# A minibinder against a DUF6455 protein

The binder covers a patch of a DUF6455 domain-containing protein from Rhodobacterales that includes the N-terminal loop and neighbouring helices, where aromatic and aliphatic side chains lie among several arginines.

Target sequence: MIGYVEAPRAWSLTRGMARVAGVNLPDAVLEGWLTRAELAEMVDRCQTCTASDACTGWLSHSGRSTVLPAFCRNKTEIEALAS

Starting binder, 94 residues: SNLINIILDKFDQLIIELNEKHPETAKKLAKTVNEVEDALEGGDGGDEAALEQFIAVSEEIIEIAEAILEEDEDDEELKALLKALKEKYEEFVG

Computed backbone of the complex, before any changes:
């Protein structure tokens, strides 16, 4: 599933969590650090995630953080991109 | 939710889509969007200069996407992304 085209809320949460970690998702894709398929998988995890209320609450109170919350299914992938 | 943030989300989607067939255009637009994001984050979100830049960038992206679709009428993913962007941008400008 191409999640970021058909899932604007999931895309918004994925993008927001990445931004908190200092990850610019378009730049990562354009520079070849993240494939289109890998990005679609990240967005799909947010689309099927049951913690979206916790996610939006966390994002509304967070600035920048090198450690993402444990509930986030994209924590490992985003933190790896942040290196 | 903040319309500016929603529109910025759609810029990123469109840039990633453009990168498939128009990588030099995608790179130029990504730089422009990053600059306007920095300008918006540096102020209180009400900085007139940053908002004017955001409007100018929005209109540039829309024009570029429309020109590409004129030459590639079968790009349904780009067409859908542009439609969604224009709807939110029209809501923003009133």

The binder's helix 1 runs past target Y4, W11, R15, P26, L30 and R36, with helices 2 and 4 adding contacts. All structures and effects here come from prediction, and real binding may differ. Each candidate carries substitutions in the binder and is compared with the running best, initially the starting design.

## Helix 1 and the adjoining face of helix 2

The first candidate, Q13D, is predicted to be severely damaging. Binder Q13 hydrogen-bonds to the backbone of target Y4 and lies against Y4 and W11. With the shorter, charged aspartate, the complex has no reliable placement, so we cannot see which contact gives way.

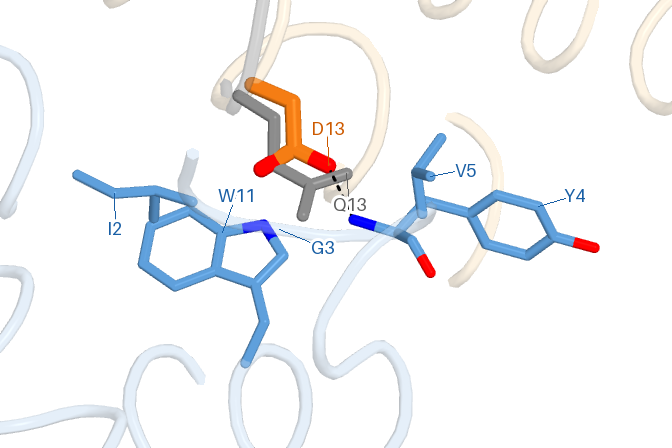
Q13D near target Y4 and W11, with the old side chain gray, the new one orange and target residues blue. The close-ups each come from a single predicted structure, whose polar contacts are dashed; the text counts only contacts that most of the models share.

With E17K, the modelled interaction gets weaker. Binder E17 forms a salt bridge with target R36, and lysine would set one positive charge against another. Repulsion is a reasonable inference, although this candidate also lacks a dependable pose.

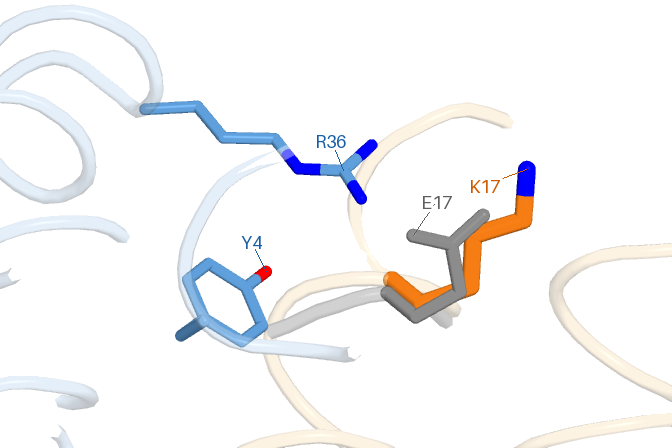
E17K with target Y4 and R36.

Combining L8I in helix 1 with A26R in helix 2 makes the modelled interaction much weaker. Binder L8 only grazes target R15, and binder A26 only grazes target L30. These slight contacts do not explain the loss, and with the docking uncertain, neither substitution can be singled out.

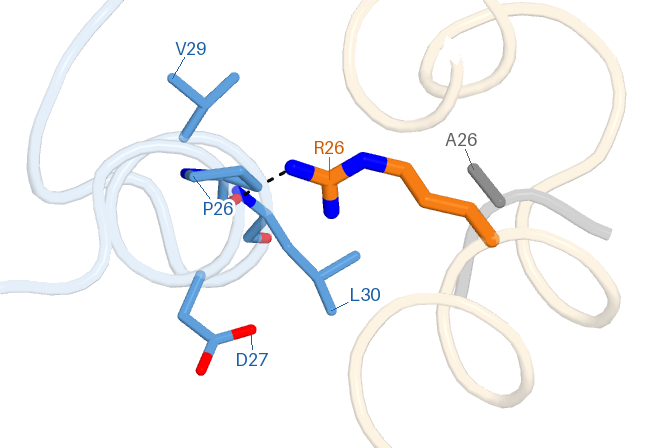
A26R beside target P26, D27, V29 and L30.

I15V in helix 1 together with K27R in helix 2 is predicted to be advantageous, and both are carried forward. Valine keeps the isoleucine's hydrophobic contact with target L30, while arginine, like the lysine before it, just brushes that leucine. Elsewhere, binder I16 loses contact with target Y4. The contacts offer no clear reason for the gain, or for crediting one substitution over the other.

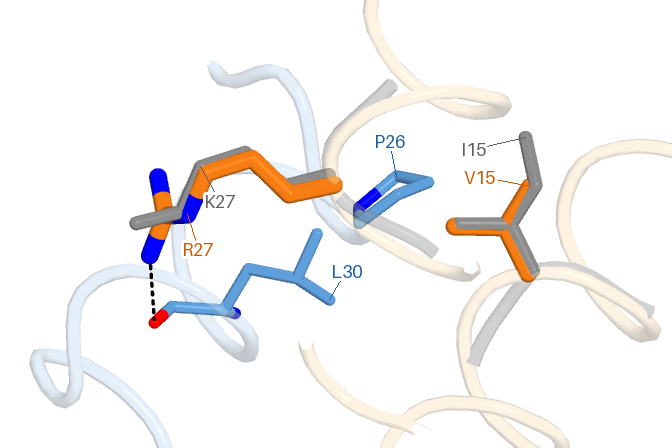
I15V and K27R near target P26 and L30.

D12A makes the modelled interaction much stronger and joins the running best. Binder D12 lies against target R15 and P26 and forms a salt bridge with R15. Alanine gives up that bridge and rests on target W11 and R15. A small nonpolar group probably fits this partly hydrophobic spot better, sparing the cost of stripping water from a carboxylate. Binder D9 still supplies R15 with an acidic partner.

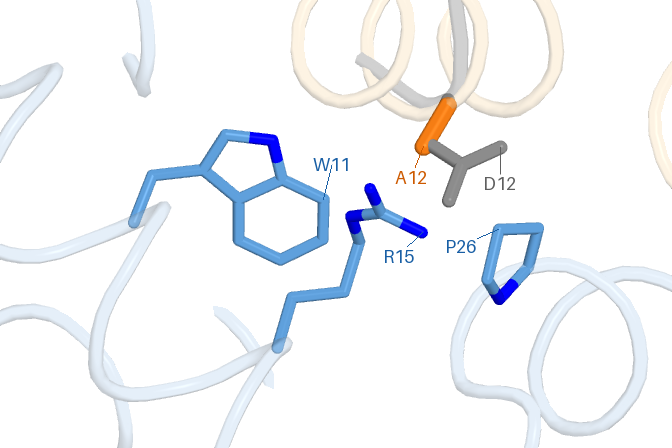
D12A among target W11, R15 and P26.

The pair L8Y and D9T is predicted to be highly damaging. Binder L8 has little contact with target R15, but D9 bridges to that arginine, hydrogen-bonds to target S12, makes a backbone hydrogen bond with W11, and packs against both S12 and W11. Threonine cannot supply the charge, which could explain the result, but the bulky tyrosine may also interfere. No trustworthy pose emerges to help separate them.

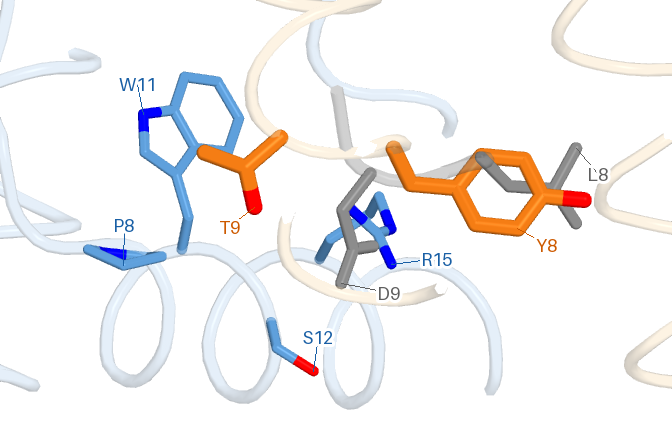
L8Y and D9T near target W11, S12 and R15.

## Along the target's N-terminal loop

The modelled interaction gets stronger with K10I, which is kept. Lysine at this helix 1 position has no lasting contact with the target, whereas isoleucine packs against target Y4, plausibly giving the ring a better hydrophobic partner. Binder I6 now also reaches Y4, Q13 meets target G3, and V15 meets target P26, although A12 loses its contact with W11.

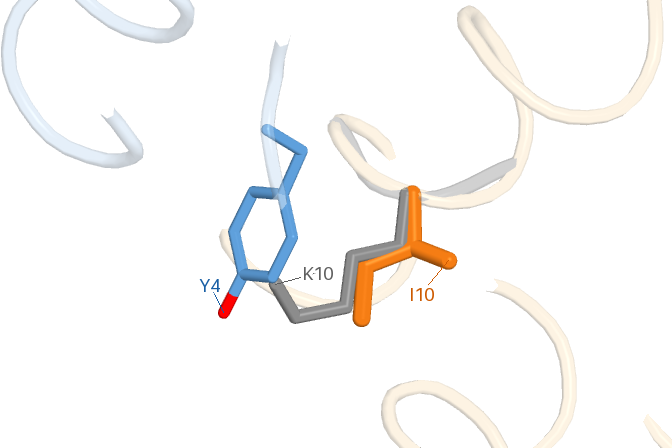
K10I beside target Y4.

Q13D, tried on this running best, is predicted to be tolerated, with no real gain, so glutamine stays. Aspartate retains the hydrogen bond to the target Y4 backbone and packs on Y4 and W11, while the contacts of binder 13 with target G3 and binder V15 with target P26 disappear. The same substitution is severely damaging in the starting model. Perhaps the improved interface can absorb it, or removing the neighbouring D12 eases charge crowding, but the intervening changes are not tested separately for this effect.

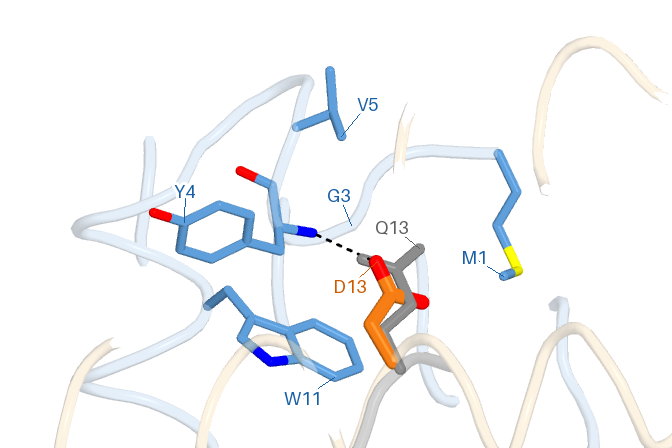
Q13D with target G3, Y4 and W11.

I6D leaves the modelled interaction essentially unchanged and is not adopted. Binder I6, early in helix 1, packs against target Y4, which the aspartate scarcely reaches. Binder D9 picks up a contact with the ring, suggesting that Y4 has enough other partners to do without this isoleucine.

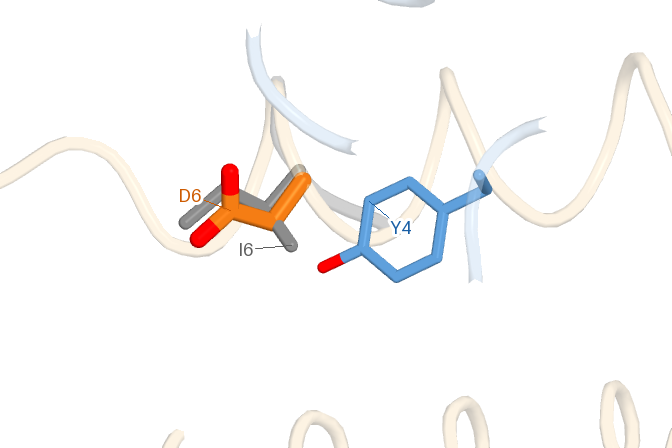
I6D next to target Y4.

## Around target R36 and R19

I16V with E17Q is predicted to be tolerated, without displacing the running best. Binder I16 sits against target W11, P26 and V29, and the smaller valine keeps the latter two while trading W11 for L39. Glutamine at 17 replaces the salt bridge to target R36 with a hydrogen bond, and binder E20 loses its own bridge to R36. Both substitutions preserve some of the original chemistry, which may be why they cost so little.

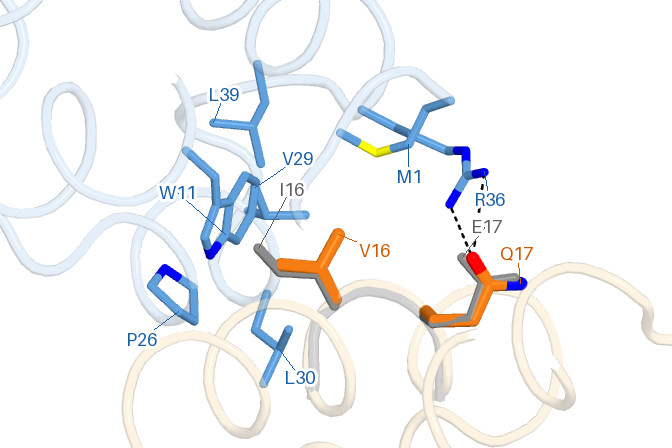
I16V and E17Q among target W11, P26, V29, R36 and L39.

Pairing Q13D with E41D makes no appreciable difference to the modelled interaction, and neither is kept. Binder D13 again holds the target Y4 backbone, and the same G3 and P26 contacts are lost. In helix 2, binder E41 bridges to target R19 and R64, while the shorter aspartate reaches only R19. The R64 bridge therefore looks dispensable here.

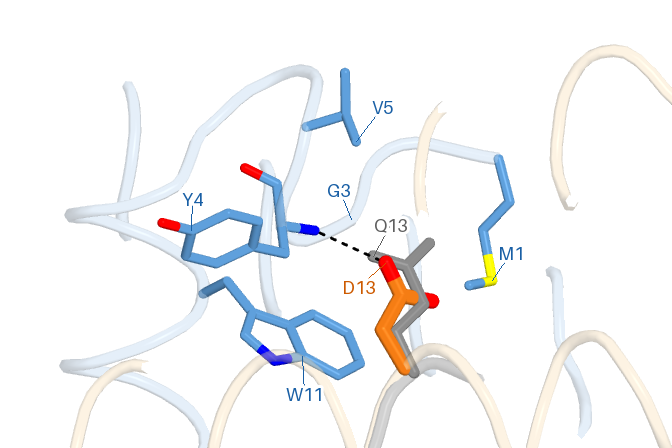
Q13D near target G3, Y4 and W11.

## Helix 4 and the surface from target Y4 to L30

L81F plus A84L, both in helix 4, is predicted to be damaging. The larger side chains keep the same partners, target V5 for binder 81 and target Y4 for binder 84. Binder D9 gains a contact with Y4 and D38 a salt bridge with target R19, but A12 and V15 both leave target P26, and E77 loses its hydrogen bond to the target M1 backbone. The added bulk may shift the binder's seating, though the two effects cannot be separated.

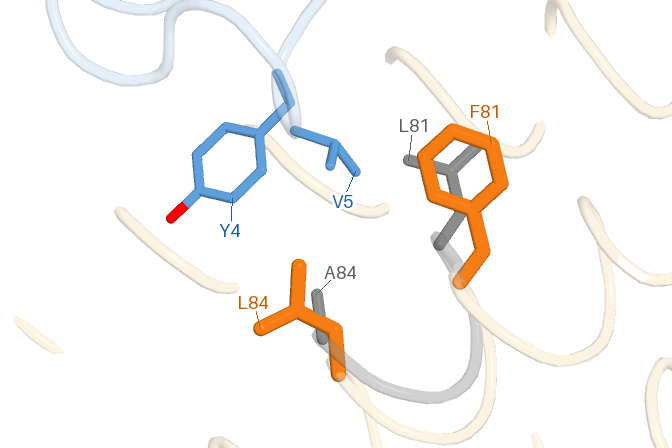
L81F and A84L against target Y4 and V5.

With A12R and L81N, the modelled interaction gets far weaker. Binder R12 still touches target R15 and P26, but brings its positive charge close to R15 and R19. Binder N81 puts a polar amide where leucine meets the hydrophobic target V5. Binder Q13 also loses its hydrogen bond to the target Y4 backbone. Repulsion at 12 would fit the preference for alanine there, but the asparagine may share responsibility.

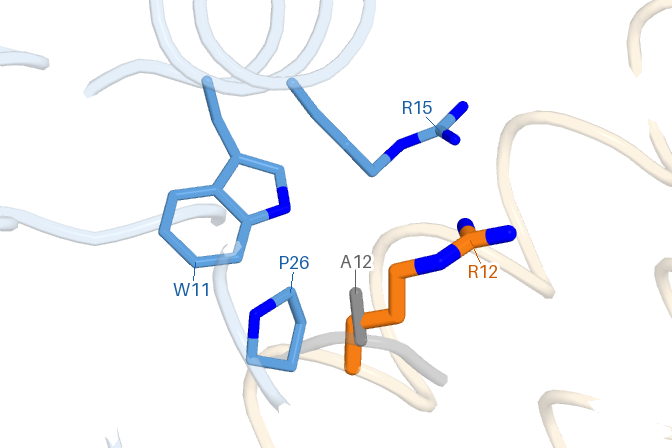
A12R with target W11, R15 and P26.

On its own, A26K weakens the modelled interaction. Binder A26 sits at the fringe of target L30, and lysine finds no stable partner. Binder V15 loses target P26, I16 trades target W11 for R36, and E20 loses its bridge to R36, while D38 gains one to target R19. The effect seems indirect, but together with the earlier candidate containing A26R, it suggests that long basic side chains suit this position poorly.

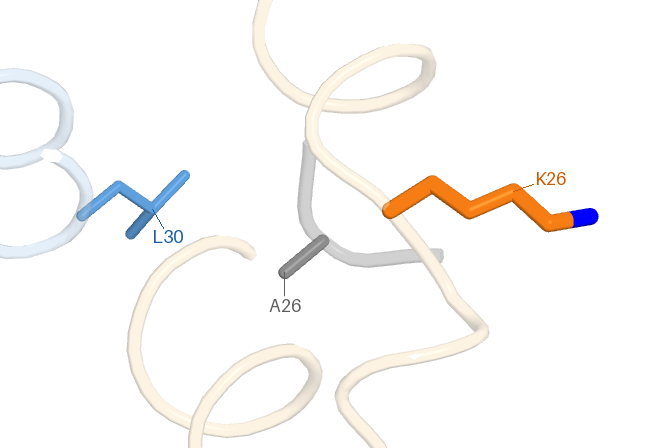
A26K near target L30.

## The end of helix 1 by target R36

I16V alone is predicted to be tolerated, and the running best stands. Valine loses target W11, keeps P26 and V29, and adds R36 and L39. Binder A12 leaves target P26, and the salt bridges from binder E20 to R36 and E41 to target R64 drop out. This hydrophobic patch apparently accommodates either branched side chain.

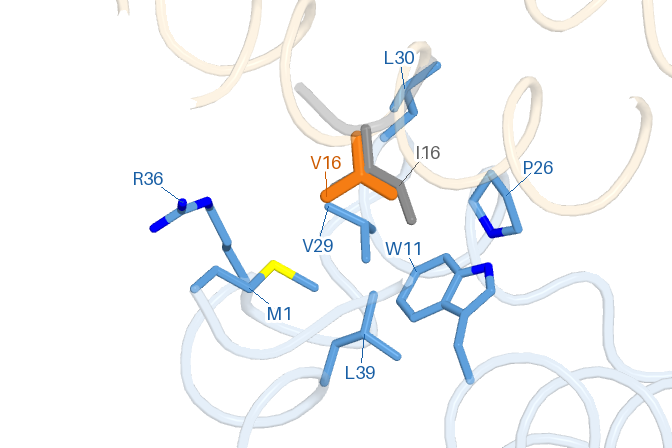
I16V among target W11, P26, V29, R36 and L39.

The modelled interaction holds about steady with E17Q alone, so glutamate remains. Glutamine hydrogen-bonds to target R36 in place of the salt bridge, and binder V15 loses contact with target P26. Alongside E17K, this suggests that position 17 needs a partner compatible with arginine, though not necessarily a charged one.

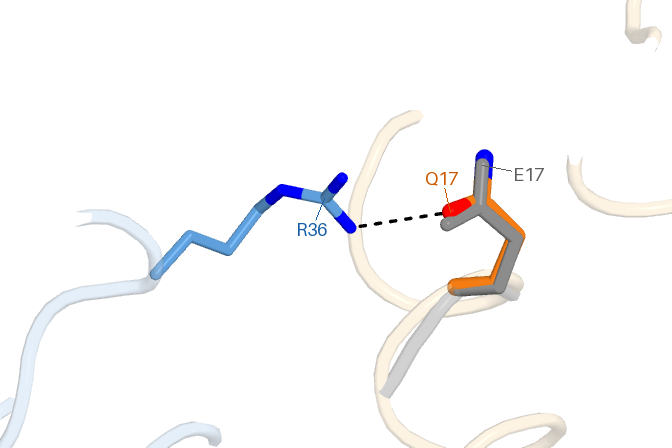
E17Q facing target R36.

## What this surface asks of a binder

The best design overall carries K10I, D12A, I15V and K27R. Its interface is confidently modelled, and its predicted interaction is much stronger than that of the starting design.

Final binder: SNLINIILDIFAQLVIELNEKHPETARKLAKTVNEVEDALEGGDGGDEAALEQFIAVSEEIIEIAEAILEEDEDDEELKALLKALKEKYEEFVG

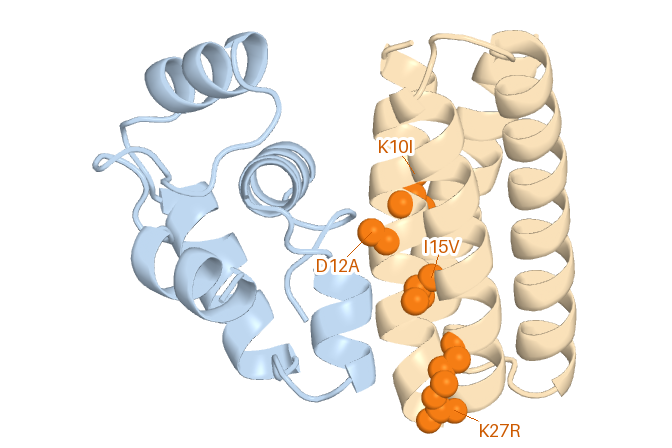
The whole final complex, with the target pale blue, the binder pale orange and side chains that differ from the start as orange spheres.

The predictions favor a helix 1 with compact nonpolar side chains: isoleucine at binder 10 against target Y4, alanine at 12 against target R15 and P26, valine at 15 against target P26 and L30, and isoleucine or valine at 16 against target P26 and V29. The benefit of V15 is seen only together with binder R27, and binder position 6 can accept an acid.

Among the polar contacts, they favor keeping binder D9 at target W11, S12 and R15, although it is never changed alone. Glutamine is the safer choice at 13 for holding the target Y4 backbone, since tolerance of aspartate depends on the rest of the binder. Position 17 takes glutamate or glutamine opposite target R36, and binder E20, E37, E41 and E77 provide further acidic partners for the target's arginines.

The models argue against positive charge at binder 17 and 26, and probably at 12, where aspartate is also a poorer choice than alanine. On evidence from paired substitutions only, they favor leaving binder L8, L81 and A84 as they are, without extra bulk or polarity against the target's N-terminal loop.